The target, a DUF7683 domain-containing protein from Pseudomonas: MTYEVYGIPANSDLAVFETDLPSTVNTETLASIMGWESEEDAFLDYRLTPEQISDIEHLATIELPKELALYLSCHA

The starting design, an 83-residue minibinder: QTDIERLIELLEEYQRNNGSISNEDLKKIISDNDFSAKSKLSFFIIIQRHADKLRSEGKRTRSSFIRDGKYDLEFILEALRAQ

Predicted complex (target, then binder):
Amino acid sequence: MTYEVYGIPANSDLAVFETDLPSTVNTETLASIMGWESEEDAFLDYRLTPEQISDIEHLATIELPKELALYLSCHA
Amino acid sequence: QTDIERLIELLEEYQRNNGSISNEDLKKIISDNDFSAKSKLSFFIIIQRHADKLRSEGKRTRSSFIRDGKYDLEFILEALRAQ
Repeated sequence: MTYEVYGIPANSDLAVFETDLPSTVNTETLASIMGWESEEDAFLDYRLTPEQISDIEHLATIELPKELALYLSCHA
Repeated sequence: QTDIERLIELLEEYQRNNGSISNEDLKKIISDNDFSAKSKLSFFIIIQRHADKLRSEGKRTRSSFIRDGKYDLEFILEALRAQ
């Protein structure tokens, strides 16, 4: 299972940013960041909080565009 | 009645007063209604696969599924009904 982050501007219906996360970012590493308690939690889309964004940036060694509404999603 | 049909019925009832549903409320409806562990997992996989399919076809934007942290409820029903 692979994960991505996508971003939507506040006044738009379109994602203007999408990036696949490296394979080192997986269900196990995300579970503590996201507070997931069960397997099914990984199959939803989540609006990311500033803390979650920071944790993902550090884990993946990437910079995310924080002016956008950022979401975490899996590829099922 | 199948578990998918049971969930559709519950979500249609929720839809009477709501156009969208948060992850928390969706999980609560599912957890409160005595679905098997296998069925619970399958519901979320069905929803995500439907979203992946529509995006891969270039037909839908992400905001047609989820906005402000909430799913469009009609999208979830569409995903379940297509099963």

The site combined an acidic helix (Glu39, Glu40, Asp41), a hydrophobic patch at Phe43 and Leu44, loops bearing Asp13 and Asp45, and strands carrying Glu4, Tyr6, Tyr71 and Ser73 to His75. All structures and substitution effects were inferred by computation rather than measured. Each round altered the reference, meaning the best binder so far.

Round 1 combined Phe44→Arg in helix 3 with the loop substitution Arg67→Lys. Phe44 had rested against target Glu40 and Leu44, and Arg67 had paired with target Asp13. Predicted affinity fell sharply, and no reliable binding mode emerged. Charge may have been a poor replacement for aromatic packing.

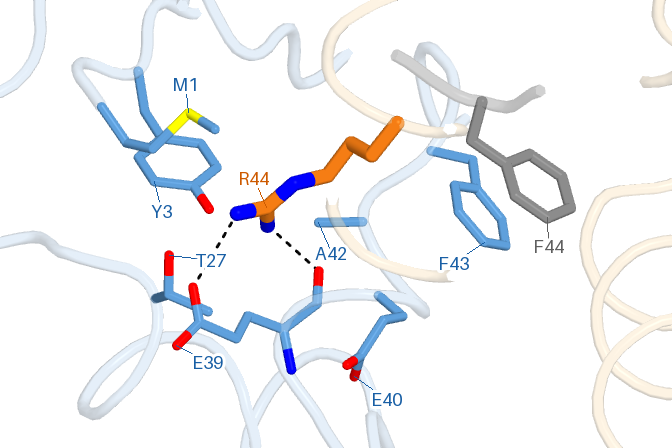
Phe44→Arg near target Glu39, Glu40 and Phe43, with the old side chain gray, the new one orange and target residues blue. In every panel, a dashed line is a polar contact in that particular model; some don't hold up in repeat predictions, and the text doesn't count them.

Round 2 tried Phe44→Ile with Thr61→His in helix 4, where threonine had bonded to the target's Asp13 backbone and touched its Leu14. The predicted loss was large, leaving the binder's placement uncertain. Isoleucine perhaps lacked the ring's reach, though histidine could equally have been responsible.

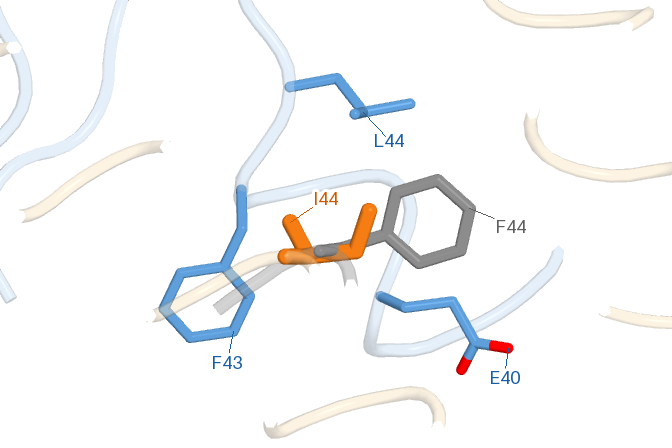
Phe44→Ile beside target Glu40, Phe43 and Leu44.

Round 3 paired Phe44→Tyr with Gly69→Leu, at a loop glycine whose backbone had bonded to target Tyr71. This was computed to be strongly unfavorable, with no dependable pose. The loop may have needed a conformation that glycine adopts most easily.

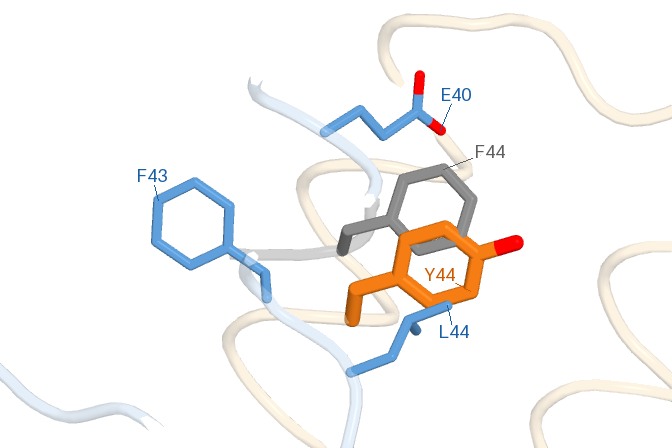
Phe44→Tyr with target Glu40, Phe43 and Leu44.

In round 4, Gly69→Met accompanied Asn23→Ile in helix 2. Asn23 had touched target Leu44 and bonded to the target's Asp45 backbone. Predicted affinity dropped steeply, and the new contacts could not be trusted. Isoleucine's side chain cannot hydrogen-bond, which may have compounded the loss of glycine.

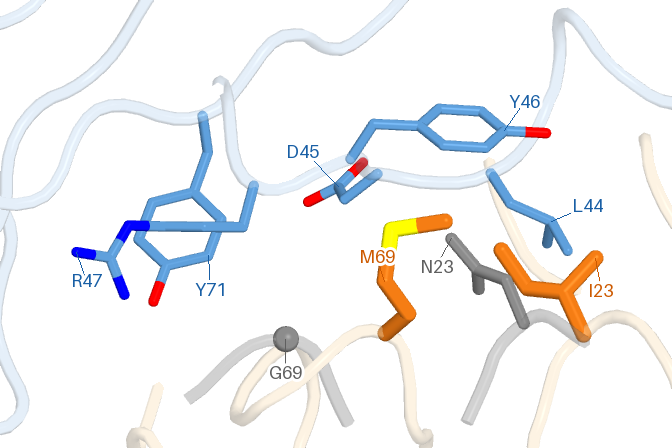
Asn23→Ile and Gly69→Met near target Leu44, Asp45 and Tyr71.

Round 5 made Gln48→Ile in helix 3 and Tyr71→Met in the binder's strand. The glutamine had hydrogen-bonded to target Ser73 and Cys74, while the tyrosine had engaged target Leu44 and the Asp45 backbone. A large predicted loss followed, without a credible pose, possibly because both positions gave up polar groups.

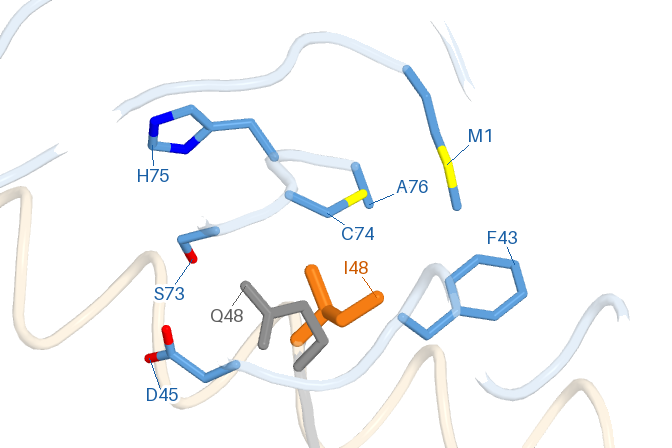
Gln48→Ile among target Phe43, Ser73 and Cys74.

Round 6 introduced Lys27→Arg in helix 2 and Leu41→Lys in helix 3. Lys27 had formed a salt bridge with target Asp41, and Leu41 had lain against target Glu39, Glu40 and Phe43. Predicted affinity fell heavily. Arg27 kept the bridge, but Lys41 only grazed the glutamates, suggesting that nonpolar packing mattered more there than complementary charge.

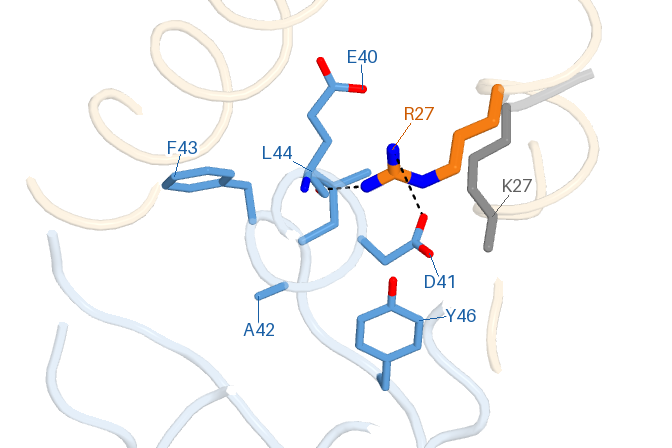
Lys27→Arg near target Glu40, Asp41 and Leu44.

Round 7 brought Phe44→Lys and Gly69→Trp, changing the ring on target Leu44 and the glycine bonded to target Tyr71. The pair was computed to be highly unfavorable and gave no trustworthy complex. Lost packing and a crowded loop were both plausible causes.

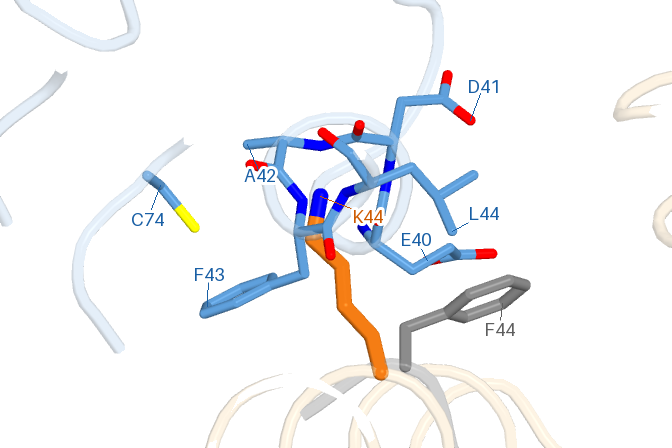
Phe44→Lys overlaid on the reference pose, with target Glu40, Phe43 and Leu44.

Round 8 tested Arg55→Gln in helix 3 with Arg67→Phe. Arg55 had only skimmed target Glu4, Ser73 and Cys74, whereas Arg67 had bridged to target Asp13. Predicted affinity fell. Gln55 bonded to target Glu18, but Phe67 made only glancing contacts, so the missing salt bridge may have contributed.

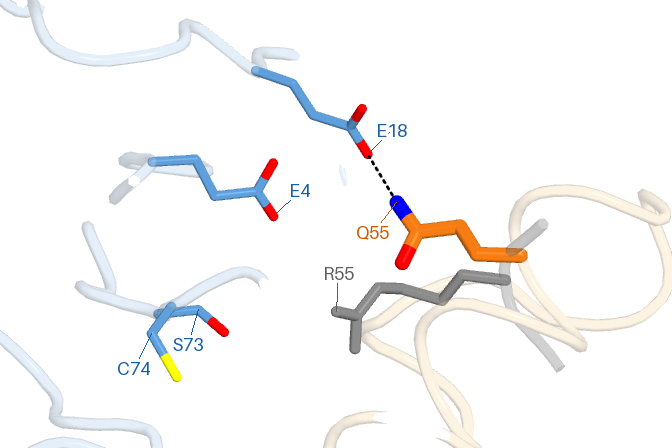
Arg55→Gln with target Glu4, Glu18, Ser73 and Cys74.

Round 9 joined Leu41→His, beside target Phe43, to Asp68→Met, where the loop backbone had bonded to target Tyr71. The predicted loss was severe and the pose unreliable. Histidine may have packed poorly, or methionine may have reshaped the loop.

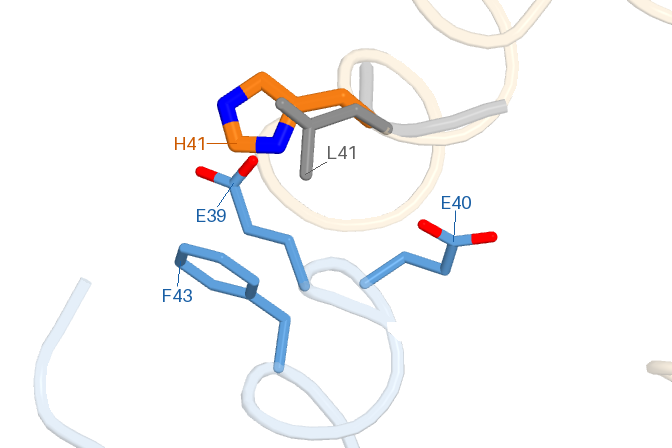
Leu41→His overlaid on the reference pose, with target Glu39, Glu40 and Phe43.

Round 10 combined Arg62→Leu in helix 4 with Tyr71→Phe. The arginine had paired with target Glu4 and Glu18, and the tyrosine had bonded to the target's Asp45 backbone. Predicted affinity plunged, and no convincing arrangement remained. Removing either the charge or the hydroxyl could have accounted for it.

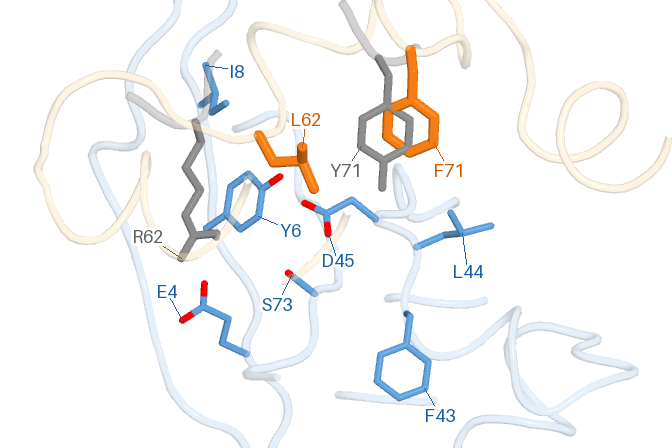
Arg62→Leu and Tyr71→Phe near target Glu4, Tyr6, Leu44 and Asp45.

Round 11 made Thr61→Ser and Ser63→Arg, at helix 4 residues that had both bonded to the target's Asp13 backbone. Predicted affinity rose, and this variant became the reference. Ser61 had no persistent contact, while Arg63 lay against Asp13 and bonded to it backbone to backbone. Binder Asn23 also reached target Tyr46, and helix 3 released target Ala76. The binder may have settled differently, but neither substitution could be credited alone.

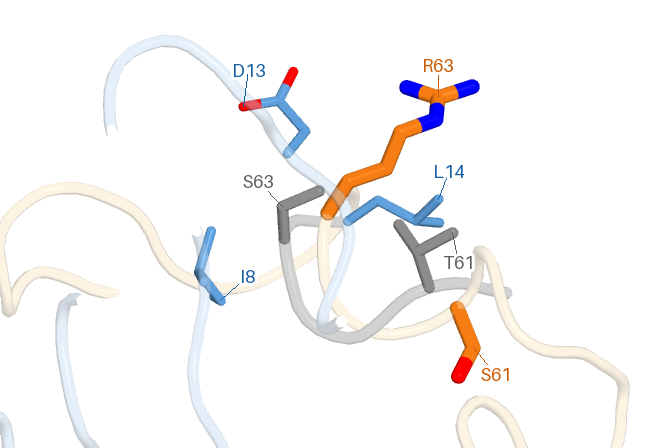
Ser63→Arg and Thr61→Ser beside target Ile8, Asp13 and Leu14.

Round 12 tried Asp52→Tyr in helix 3 with Arg63→Tyr. In the reference, Asp52 had hydrogen-bonded to target His75, and Arg63 had held target Asp13. The result was a predicted gain, and both tyrosines joined Ser61 in the new reference. Tyr52 packed against His75, Tyr63 merely brushed Asp13, and binder Arg62 lost its bridge to target Glu4. Contact between the tyrosine and histidine rings was a plausible benefit, though it was not isolated.

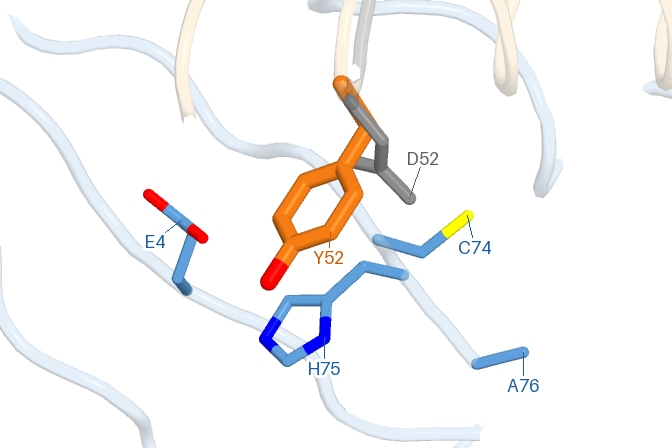
Asp52→Tyr near target Cys74, His75 and Ala76.

Round 13 paired Gln48→Lys with Tyr63→Ser. Gln48 had touched target Phe43 and bonded to the target's Cys74 backbone, while Tyr63 had grazed target Asp13. Predicted affinity declined. Lys48 kept those contacts and added a salt bridge to target Asp45, and Ser63 bonded to the target's Ala15 backbone. These additions did not explain the decline, although binder Lys27 lost a hydrogen bond to target Tyr46.

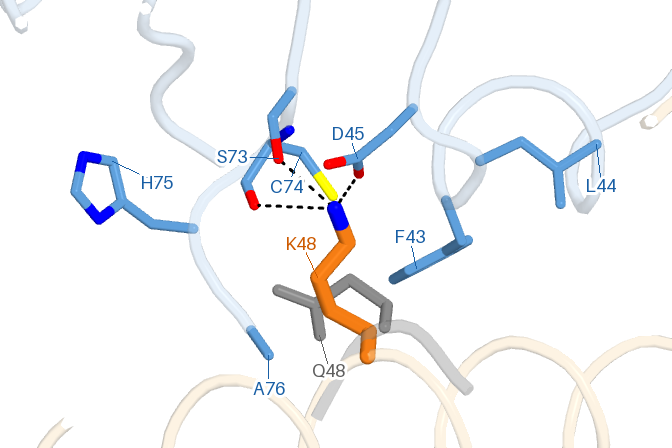
Gln48→Lys among target Phe43, Asp45, Ser73 and Cys74.

In round 14, Tyr63→Ser came with Phe65→Leu, at a loop residue that had lightly touched target Tyr6 and Asp45. This was computed to be very unfavorable. Ser63 bonded to the target's Asp13 backbone, but Leu65 found no lasting partner, and the Lys27 and Gln48 bonds to target Tyr46 and Cys74 disappeared. The phenyl ring may have helped shape the binder's loop.

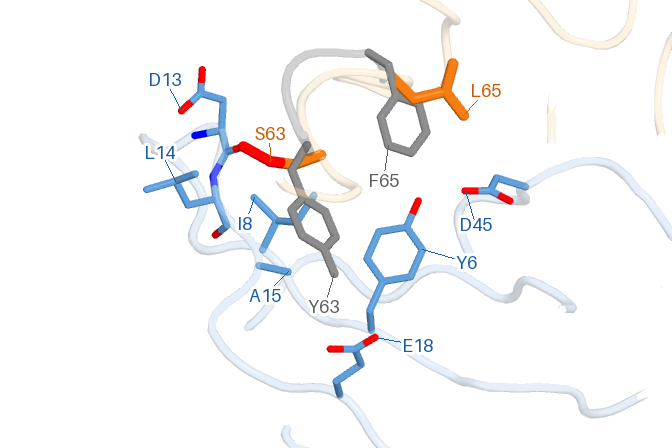
Tyr63→Ser and Phe65→Leu with target Tyr6, Asp13 and Asp45.

Round 15 introduced Ala51→Tyr in helix 3 and Ile66→Phe in the loop. Ala51 had made no consistent contact, while Ile66 had sat against target Asp45 and Tyr71. Predicted affinity fell a long way. Tyr51 stayed unengaged and Phe66 kept the same partners, but the bonds to target Tyr46 and Cys74 were again lost, perhaps because extra bulk shifted the binder.

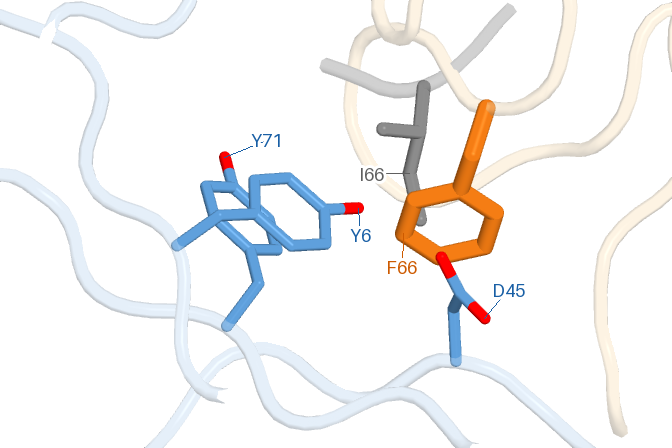
Ile66→Phe beside target Tyr6, Asp45 and Tyr71.

Round 16 combined Tyr63→Ser, near target Asp13, with Ile66→Phe, over target Asp45 and Tyr71. The predicted loss was large. Ser63 bonded to the Asp13 backbone and Phe66 additionally reached target Tyr46, but binder Lys27 and Gly69 lost their hydrogen bonds to the target. The ring may have displaced the loop.

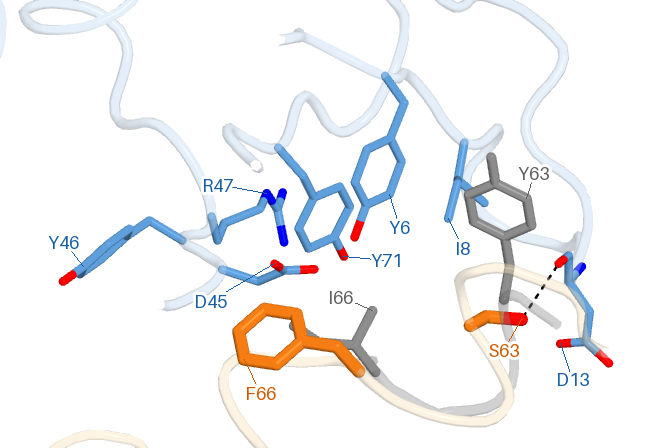
Ile66→Phe and Tyr63→Ser near target Asp13, Asp45, Tyr46 and Tyr71.

Round 17 made Tyr63→Phe and Phe65→Leu, where contacts with target Asp13, Tyr6 and Asp45 had been faint. Predicted affinity dropped sharply. Phe63 packed against target Asp13 and Leu14, and the Leu65 backbone bonded to target Tyr6. The bonds to target Tyr46 and Cys74 vanished, however, suggesting that local contacts came at the expense of the wider interface.

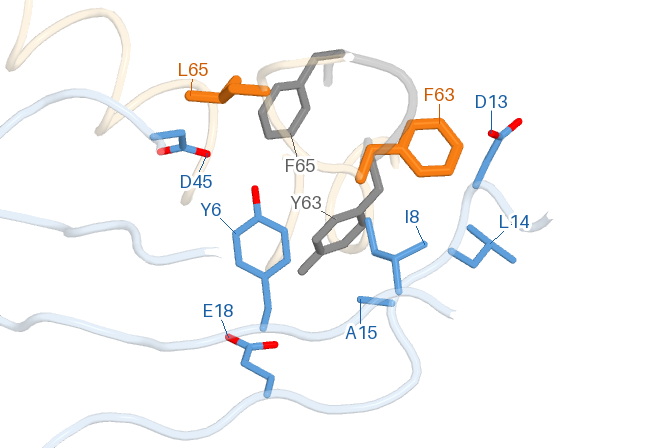
Tyr63→Phe and Phe65→Leu with target Tyr6, Asp13, Leu14 and Asp45.

The best design came from round 12, carrying Asp52→Tyr, Thr61→Ser and Ser63→Tyr, with a large predicted gain over the start: QTDIERLIELLEEYQRNNGSISNEDLKKIISDNDFSAKSKLSFFIIIQRHAYKLRSEGKRSRYSFIRDGKYDLEFILEALRAQ

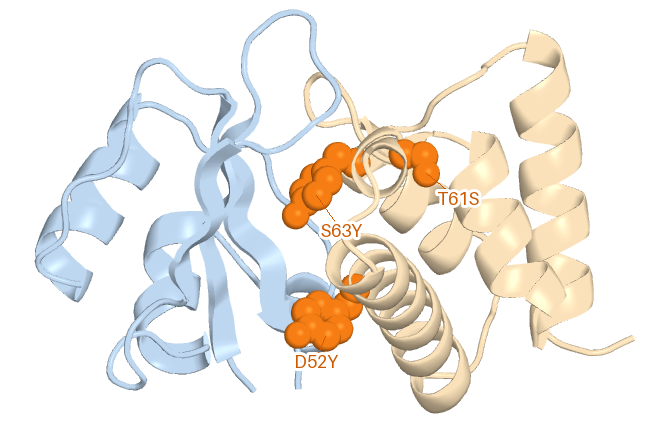
The final complex, with the target pale blue, the binder pale orange and the side chains that differ from the start as orange spheres.

The predictions favored a binder that covered target Phe43, Leu44 and the nearby glutamates with nonpolar side chains: Leu41, Phe44 and Ile45. Around these, binder Asn23 and Tyr71 offered hydrogen bonds to the target's Asp45 backbone, Gln48 bonded to target Cys74, and the positive Lys27 and Arg55 paired with target Asp41 and Glu4. The aromatic Tyr52 met target His75, while a loop with aliphatic Ile66 and the backbones of Asp68 and Gly69 held target Tyr71. Binder positions 52, 61 and 63 offered room for change.

Because substitutions came in pairs, individual preferences remained inferences. The predictions disfavored variants that put polar or charged residues at binder position 41, replaced Phe44, Phe65 or Gly69, enlarged Ile66, or removed hydrogen-bonding groups from binder positions 23, 48 and 71. Despite the acidic site, adding positive charge was no dependable route to higher predicted affinity, and neither were new contacts gained while binder Lys27 lost its bond to target Tyr46.